# Design review: an antibody Fv against Sulfobacillus THEM4

This site on the acyl-coenzyme A thioesterase THEM4 from Sulfobacillus combines two kinds of chemistry. A polar loop presents glutamine, glutamate and histidine, while the neighbouring strands mix hydrophobic side chains with charged ones. A binder has to cover the greasy surface while compensating the polar groups for the water it displaces.

Target sequence: MDEWQNNPCFICGNQNDQGMHVHFTYLPQEHLVQAEVVVTESWQGFKGIVHGGIIAGLLDDAMWHILWNETHVVSMTADLRVRYRKPLYINTPLLVIGKLVESTRRLMRAQAFIEQNQEVMASSEGTFLPAKGLHE

Starting Fv: VH: QVQLVQSGAEVKKPGASVKVSCKAFGYDFTKHNIHWVRQAPGQGLEWVGWIIPRIGLTNYAQKFQGRVTMTRDTSISTAYMELSRLRSDDTAVYYCARVRSPSGSSNGFAYWGQGTMVTVSS VL: DIQMTQSPSSVSASVGDRVTIACRASQSIKNYLNWYQQRPGKAPQLLIYAASNLQSGVPSRFSGSGSGTDFTLTINSLQPEDFATYYCQQYKSSPLTFGGGTKLEIK

The structures and binding effects described here may be plausible, but all are computed and none is measured. Numbering is sequential along each chain, and binder residues are marked VH or VL.

At the start, VH Asn33, His35 and Trp50 surround target Glu30, while VH Asn107 and VL Gln89 hydrogen-bond to target Gln29. VL Tyr91 lies against the same loop, and CDR-H2 covers the strands. Each step alters the template, meaning the best design so far.

## Step 1: VH H35Q + VL K92Q

Against the template, this variant loses heavily on predicted affinity. VH His35 touches target Gln29 and hydrogen-bonds to Glu30, whereas VL Lys92 only grazes target His31 and Glu70. The variant cannot be placed reliably, so its contacts are unknown. Losing the well-engaged histidine is the likelier cause, but the two swaps are not separated. Neither is kept.

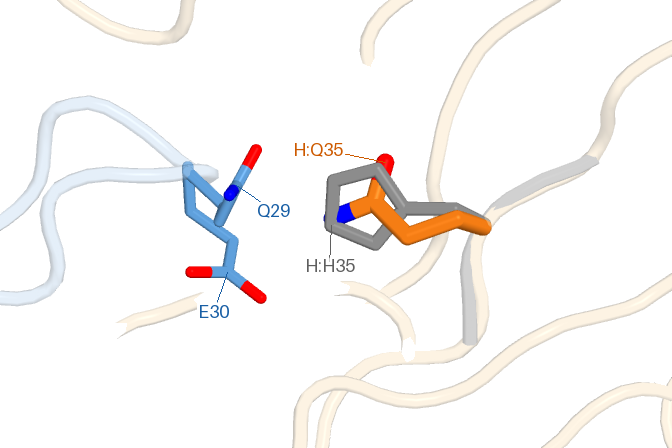
VH H35Q is overlaid on the earlier design's pose near target Gln29 and Glu30, with the old side chain gray, the new one orange and target residues blue. Here and below, any dashes link polar atoms that lie close in one sampled model; the discussion ignores those that don't recur across predictions.

## Step 2: VH P102F + VL Y91W

The modelled interaction with the target suffers badly. In the template, VH Pro102 is marginal to target Thr25 and Leu27. VL Tyr91 rests against target Pro28 and Gln29, and its backbone hydrogen-bonds to His31. No trustworthy arrangement emerges for the variant. A larger indole may crowd the loop, though the new phenylalanine could also be responsible. The template stands.

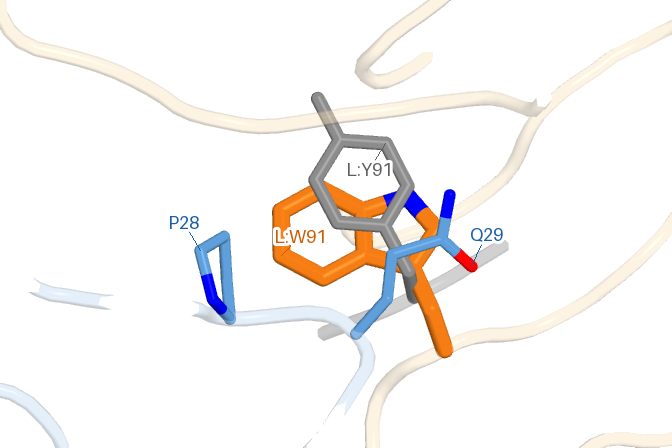
VL Y91W is shown with target Pro28 and Gln29.

## Step 3: VH V99I + VH P102L

This pair is predicted to enhance affinity. VH Ile99 sits against target Gln29 as valine does, and VH Leu102 brushes target Thr25 and Leu27 as proline does. The contacts therefore do not explain the gain. An extra methyl group may fill space better, or removing proline may let CDR-H3 relax. Both swaps enter the template.

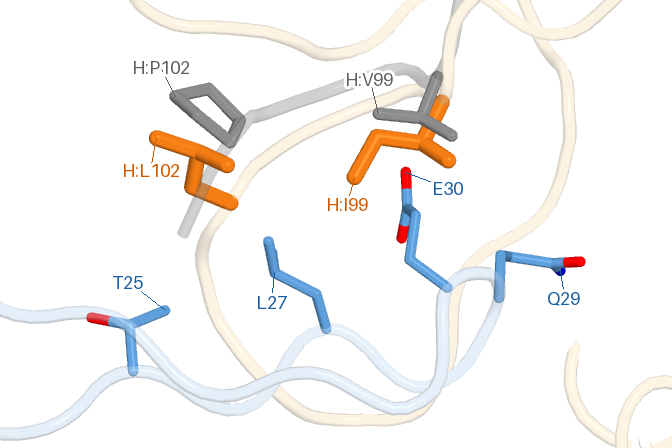
VH V99I + VH P102L are shown with target Thr25, Leu27, Gln29 and Glu30.

## Step 4: VL S94L

Against the template, VL S94L likely wins on computed binding. Serine scarcely reaches target His31, but leucine lies against it, plausibly because an imidazole face suits an aliphatic partner. Elsewhere, VH Trp50 gains a hydrogen bond to the target Glu30 backbone. Hydrogen bonds from VH Asn33 to target Glu30 and from the VL Lys92 backbone to target His31 disappear. As a lone swap, leucine earns the credit for the net gain and is carried forward.

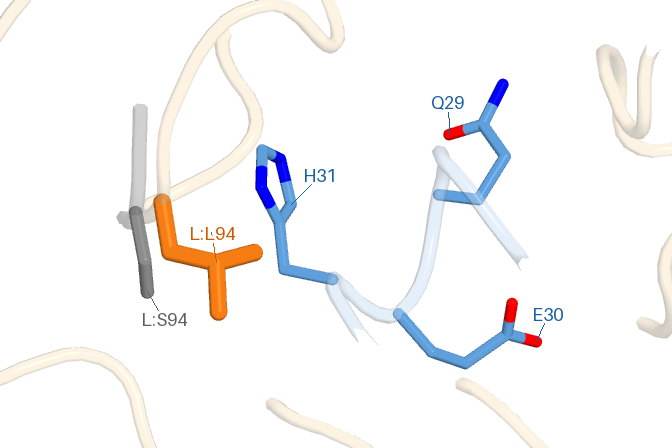
VL S94L is shown with target Gln29, Glu30 and His31.

## Step 5: VH L102P + VL L94G

This variant loses to the template by a wide margin on predicted affinity. VL Gly94 has no side chain to cover target His31, and that contact fades. VH position 102 remains loosely engaged around target Thr25 and Leu27. VH Asn33 regains its hydrogen bond to target Glu30 and VH Phe109 meets target Gln29, without compensating. Step 4 suggests that losing VL Leu94 matters, although the restored proline may contribute. Both leucines stay.

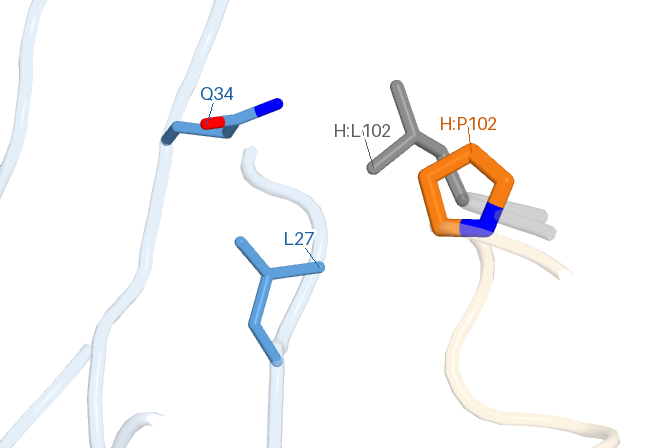
VH L102P is shown with target Leu27 and Gln34.

## Step 6: VH N33R

The predicted interaction suffers severely. Where asparagine simply rests against target Glu30, arginine adds a salt bridge to it, touches Leu32 and hydrogen-bonds to Gln34. However, VH Trp50 loses both its packing and its hydrogen bond with target Glu30, and VH His35 leaves target Gln29. New loop contacts from VH Ile99, VH Phe109 and VL Asn34 do not rescue the variant.

The long side chain probably disturbs a fit worth more than the added charge pair. The swap is dropped.

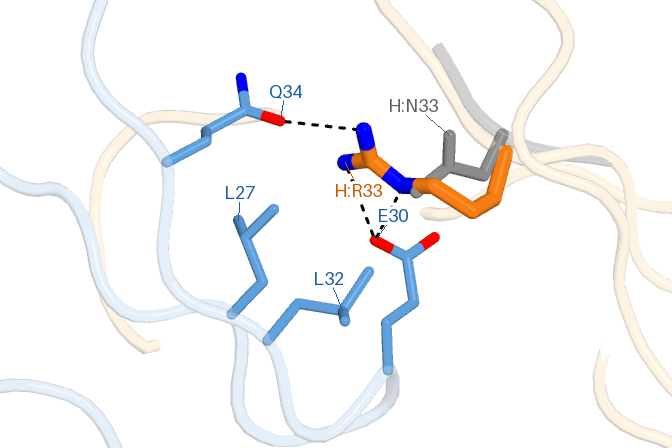
VH N33R is shown with target Leu27, Glu30, Leu32 and Gln34.

## Step 7: VH H35K + VL Q89H

This pair is computed to reduce affinity sharply. It replaces two hydrogen-bonding partners of the loop, VH His35 for target Glu30 and VL Gln89 for target Gln29, and yields no dependable binding geometry. Lysine could in principle pair with glutamate, but it lacks histidine's flat, rigid shape. Either swap could be at fault, and the template is unchanged.

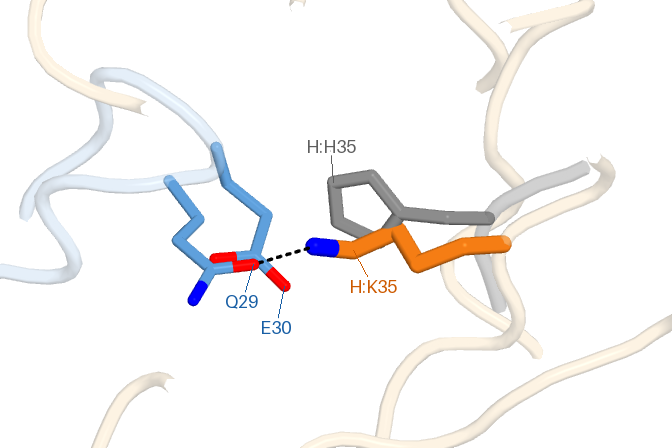
VH H35K is shown with target Gln29 and Glu30.

## Step 8: VH I52F + VL L96S

The variant likely beats the template on modelled binding. VH Ile52 contacts target Leu32 and Ile97, while phenylalanine covers Leu95 and Ile97, an aliphatic patch that should suit a broad ring. VL position 96 only skims target Gln29 before and after.

The VH Thr58 backbone gains a hydrogen bond to target Lys99, VH Ile99 reaches target Glu30, and VH Phe109 meets target Gln29. Lost are the VH Lys31 salt bridge to target Glu36 and the VH Thr74 hydrogen bond to target Gln118. This suggests that the Fv settles differently, an effect assignable to neither swap alone. Both are kept.

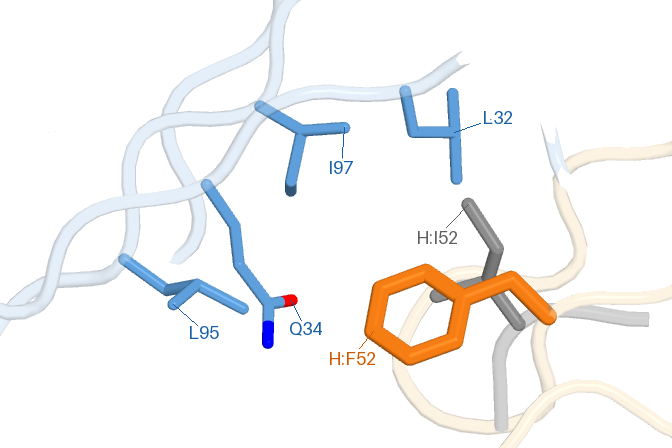
VH I52F is shown with target Leu32, Gln34, Leu95 and Ile97.

## Step 9: VH N107G + VL K30R + VL S93Y

Against the template, this variant wins on predicted affinity. VH Gly107 keeps the hydrogen bond to target Gln29, which uses the binder's backbone and needs no asparagine side chain. VL Arg30 hydrogen-bonds to target His72, which lysine hardly reaches. VL Tyr93, like serine, stays peripheral to target His31. Arginine's longer reach offers the most visible explanation, but it is not tested alone. All three swaps join the template.

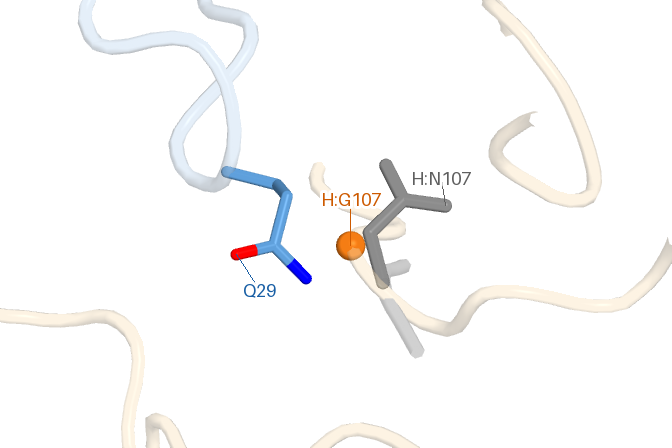
VH N107G is shown with target Gln29.

## Step 10: VH G104M

The computed interaction is essentially unaffected. Glycine passes lightly by target Thr25 and Tyr26, whereas methionine settles against Tyr26. Methionine often pairs well with aromatic rings, but here the cost of ordering a flexible side chain may cancel the benefit. The template retains glycine.

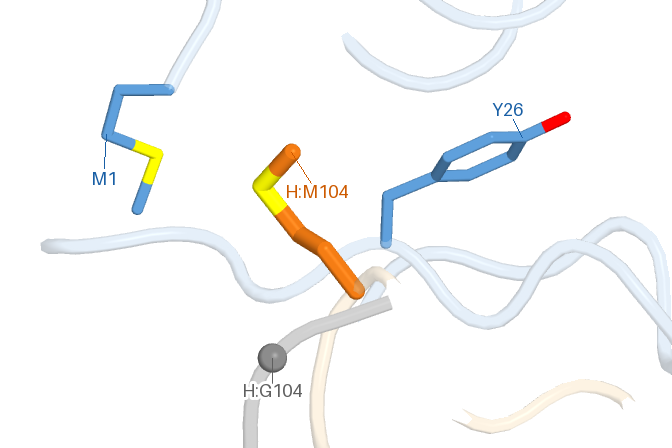
VH G104M is shown with target Met1 and Tyr26.

## Step 11: VH I55F + VH T58Y

The prediction for this pair is reduced affinity. VH Phe55 touches the same target residues as isoleucine: Ile97, Phe113, Glu115 and Val120. VH Tyr58 preserves the backbone hydrogen bond to target Lys99. These contacts leave the loss unexplained, though the rings may add strain without finding new partners. Neither swap is adopted.

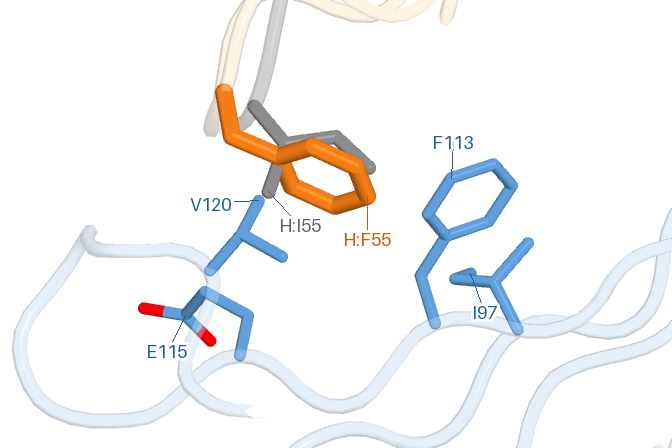
VH I55F is shown with target Ile97, Phe113, Glu115 and Val120.

## Step 12: VH S105R

VH S105R likely ties with the template on predicted binding. Serine makes only glancing contact with target Pro28, while arginine lies along target Tyr26 and hydrogen-bonds to Asn69. Desolvating and immobilising arginine may cost about what those contacts return. Serine stays.

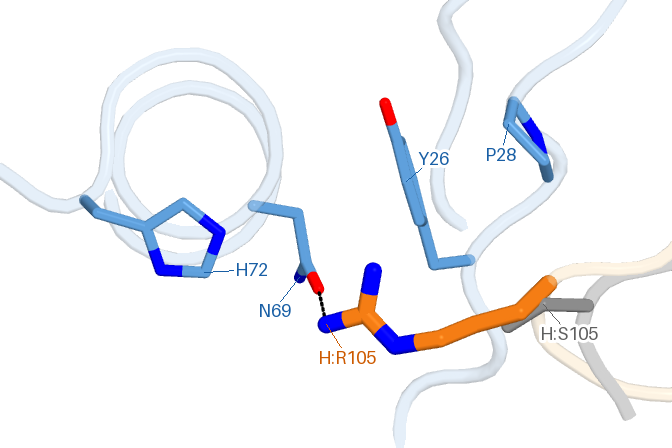
VH S105R is shown with target Tyr26, Pro28, Asn69 and His72.

## Step 13: VL K92F + VL Y93W

Against the template, this variant loses on expected affinity. VL Phe92 remains as loosely engaged with target His31 and Glu70 as lysine. VL Trp93 trades a faint contact with target His31 for a firm one with Leu100. Meanwhile, target Gln29 changes hydrogen-bond partners, from VH Gly107 and VL Gln89 to VH Gly108 and VL Asn34. The added bulk may shift the loop into a less favorable network. Both swaps are discarded.

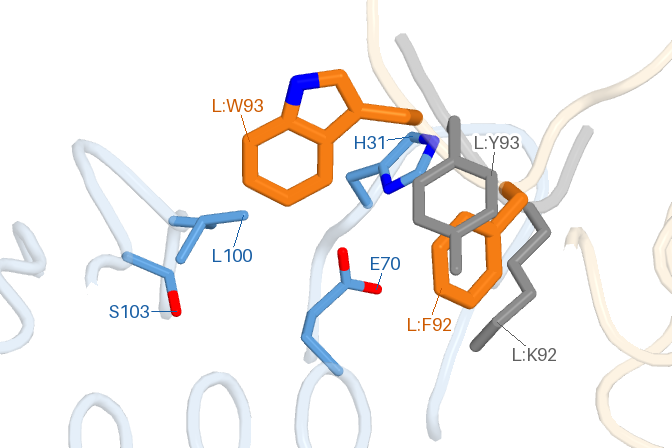
VL K92F + VL Y93W are shown with target His31, Glu70, Leu100 and Ser103.

## Step 14: VH F52V + VH R54K + VL Y91F

The modelled interaction suffers. VH Val52 gives up the ring's coverage of target Leu95 and Ile97, only grazing Leu32 and Ile97. VH Lys54 still touches target Leu95 and Glu115 but lacks arginine's salt bridge to Glu115. VL Phe91 keeps tyrosine's contacts.

VH Lys31 and Asn33 recover their polar links to target Glu36 and Glu30, while VH Thr58 loses its bond to target Lys99 and VH Ile99 leaves target Glu30. The VH swaps look the likelier causes, though none of the three is isolated. The template stands.

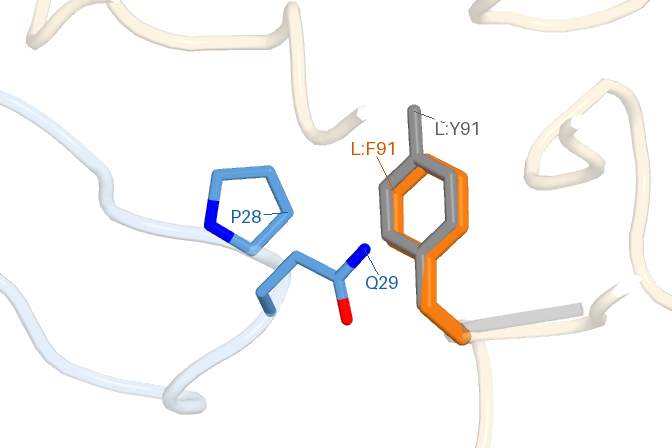
VL Y91F is shown with target Pro28 and Gln29.

## The resulting design and what the target wants

The best design comes from step 9 and carries VH I52F + V99I + P102L + N107G with VL K30R + S93Y + S94L + L96S. It is predicted to bind far better than the starting Fv, and its interface is modelled with confidence.

Final Fv: VH: QVQLVQSGAEVKKPGASVKVSCKAFGYDFTKHNIHWVRQAPGQGLEWVGWIFPRIGLTNYAQKFQGRVTMTRDTSISTAYMELSRLRSDDTAVYYCARIRSLSGSSGGFAYWGQGTMVTVSS VL: DIQMTQSPSSVSASVGDRVTIACRASQSIRNYLNWYQQRPGKAPQLLIYAASNLQSGVPSRFSGSGSGTDFTLTINSLQPEDFATYYCQQYKYLPSTFGGGTKLEIK

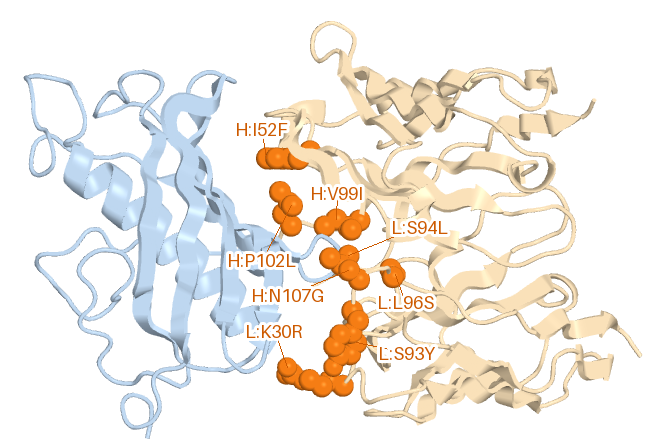
The whole final complex is shown with the target pale blue, the binder pale orange and side chains that differ from the start as orange spheres.

At the target's polar loop, the predictions favor preserving a close fit. VH Asn33, His35 and Trp50 surround target Glu30, while VL Gln89 and the VH Gly107 backbone hydrogen-bond to target Gln29. Aliphatic and aromatic side chains at VH 99, VH 109 and VL 91 enclose them. The best-isolated gain is leucine at VL 94, covering target His31.

On the strands, the favored design places VH Phe52 over target Leu95 and Ile97, aliphatic VH Ile55 and Leu57 by target Phe113, and VH Arg54 in a salt bridge with target Glu115. At the edges, VH Leu102 meets target Leu27 and VL Arg30 bonds to target His72. The gains involving VH 52, VH 102 and VL 30 all come from combined swaps.

The predictions disfavor arginine at VH 33, along with combinations that replace VH His35, shrink VH 52 or VL 94, or add aromatic bulk at VH 55 and 58 or at VL 91 or 92. Longer side chains at VH 104 and 105 add contacts with no predicted benefit. Overall, they favor added hydrophobic coverage that leaves the fit around target Gln29 and Glu30 largely intact.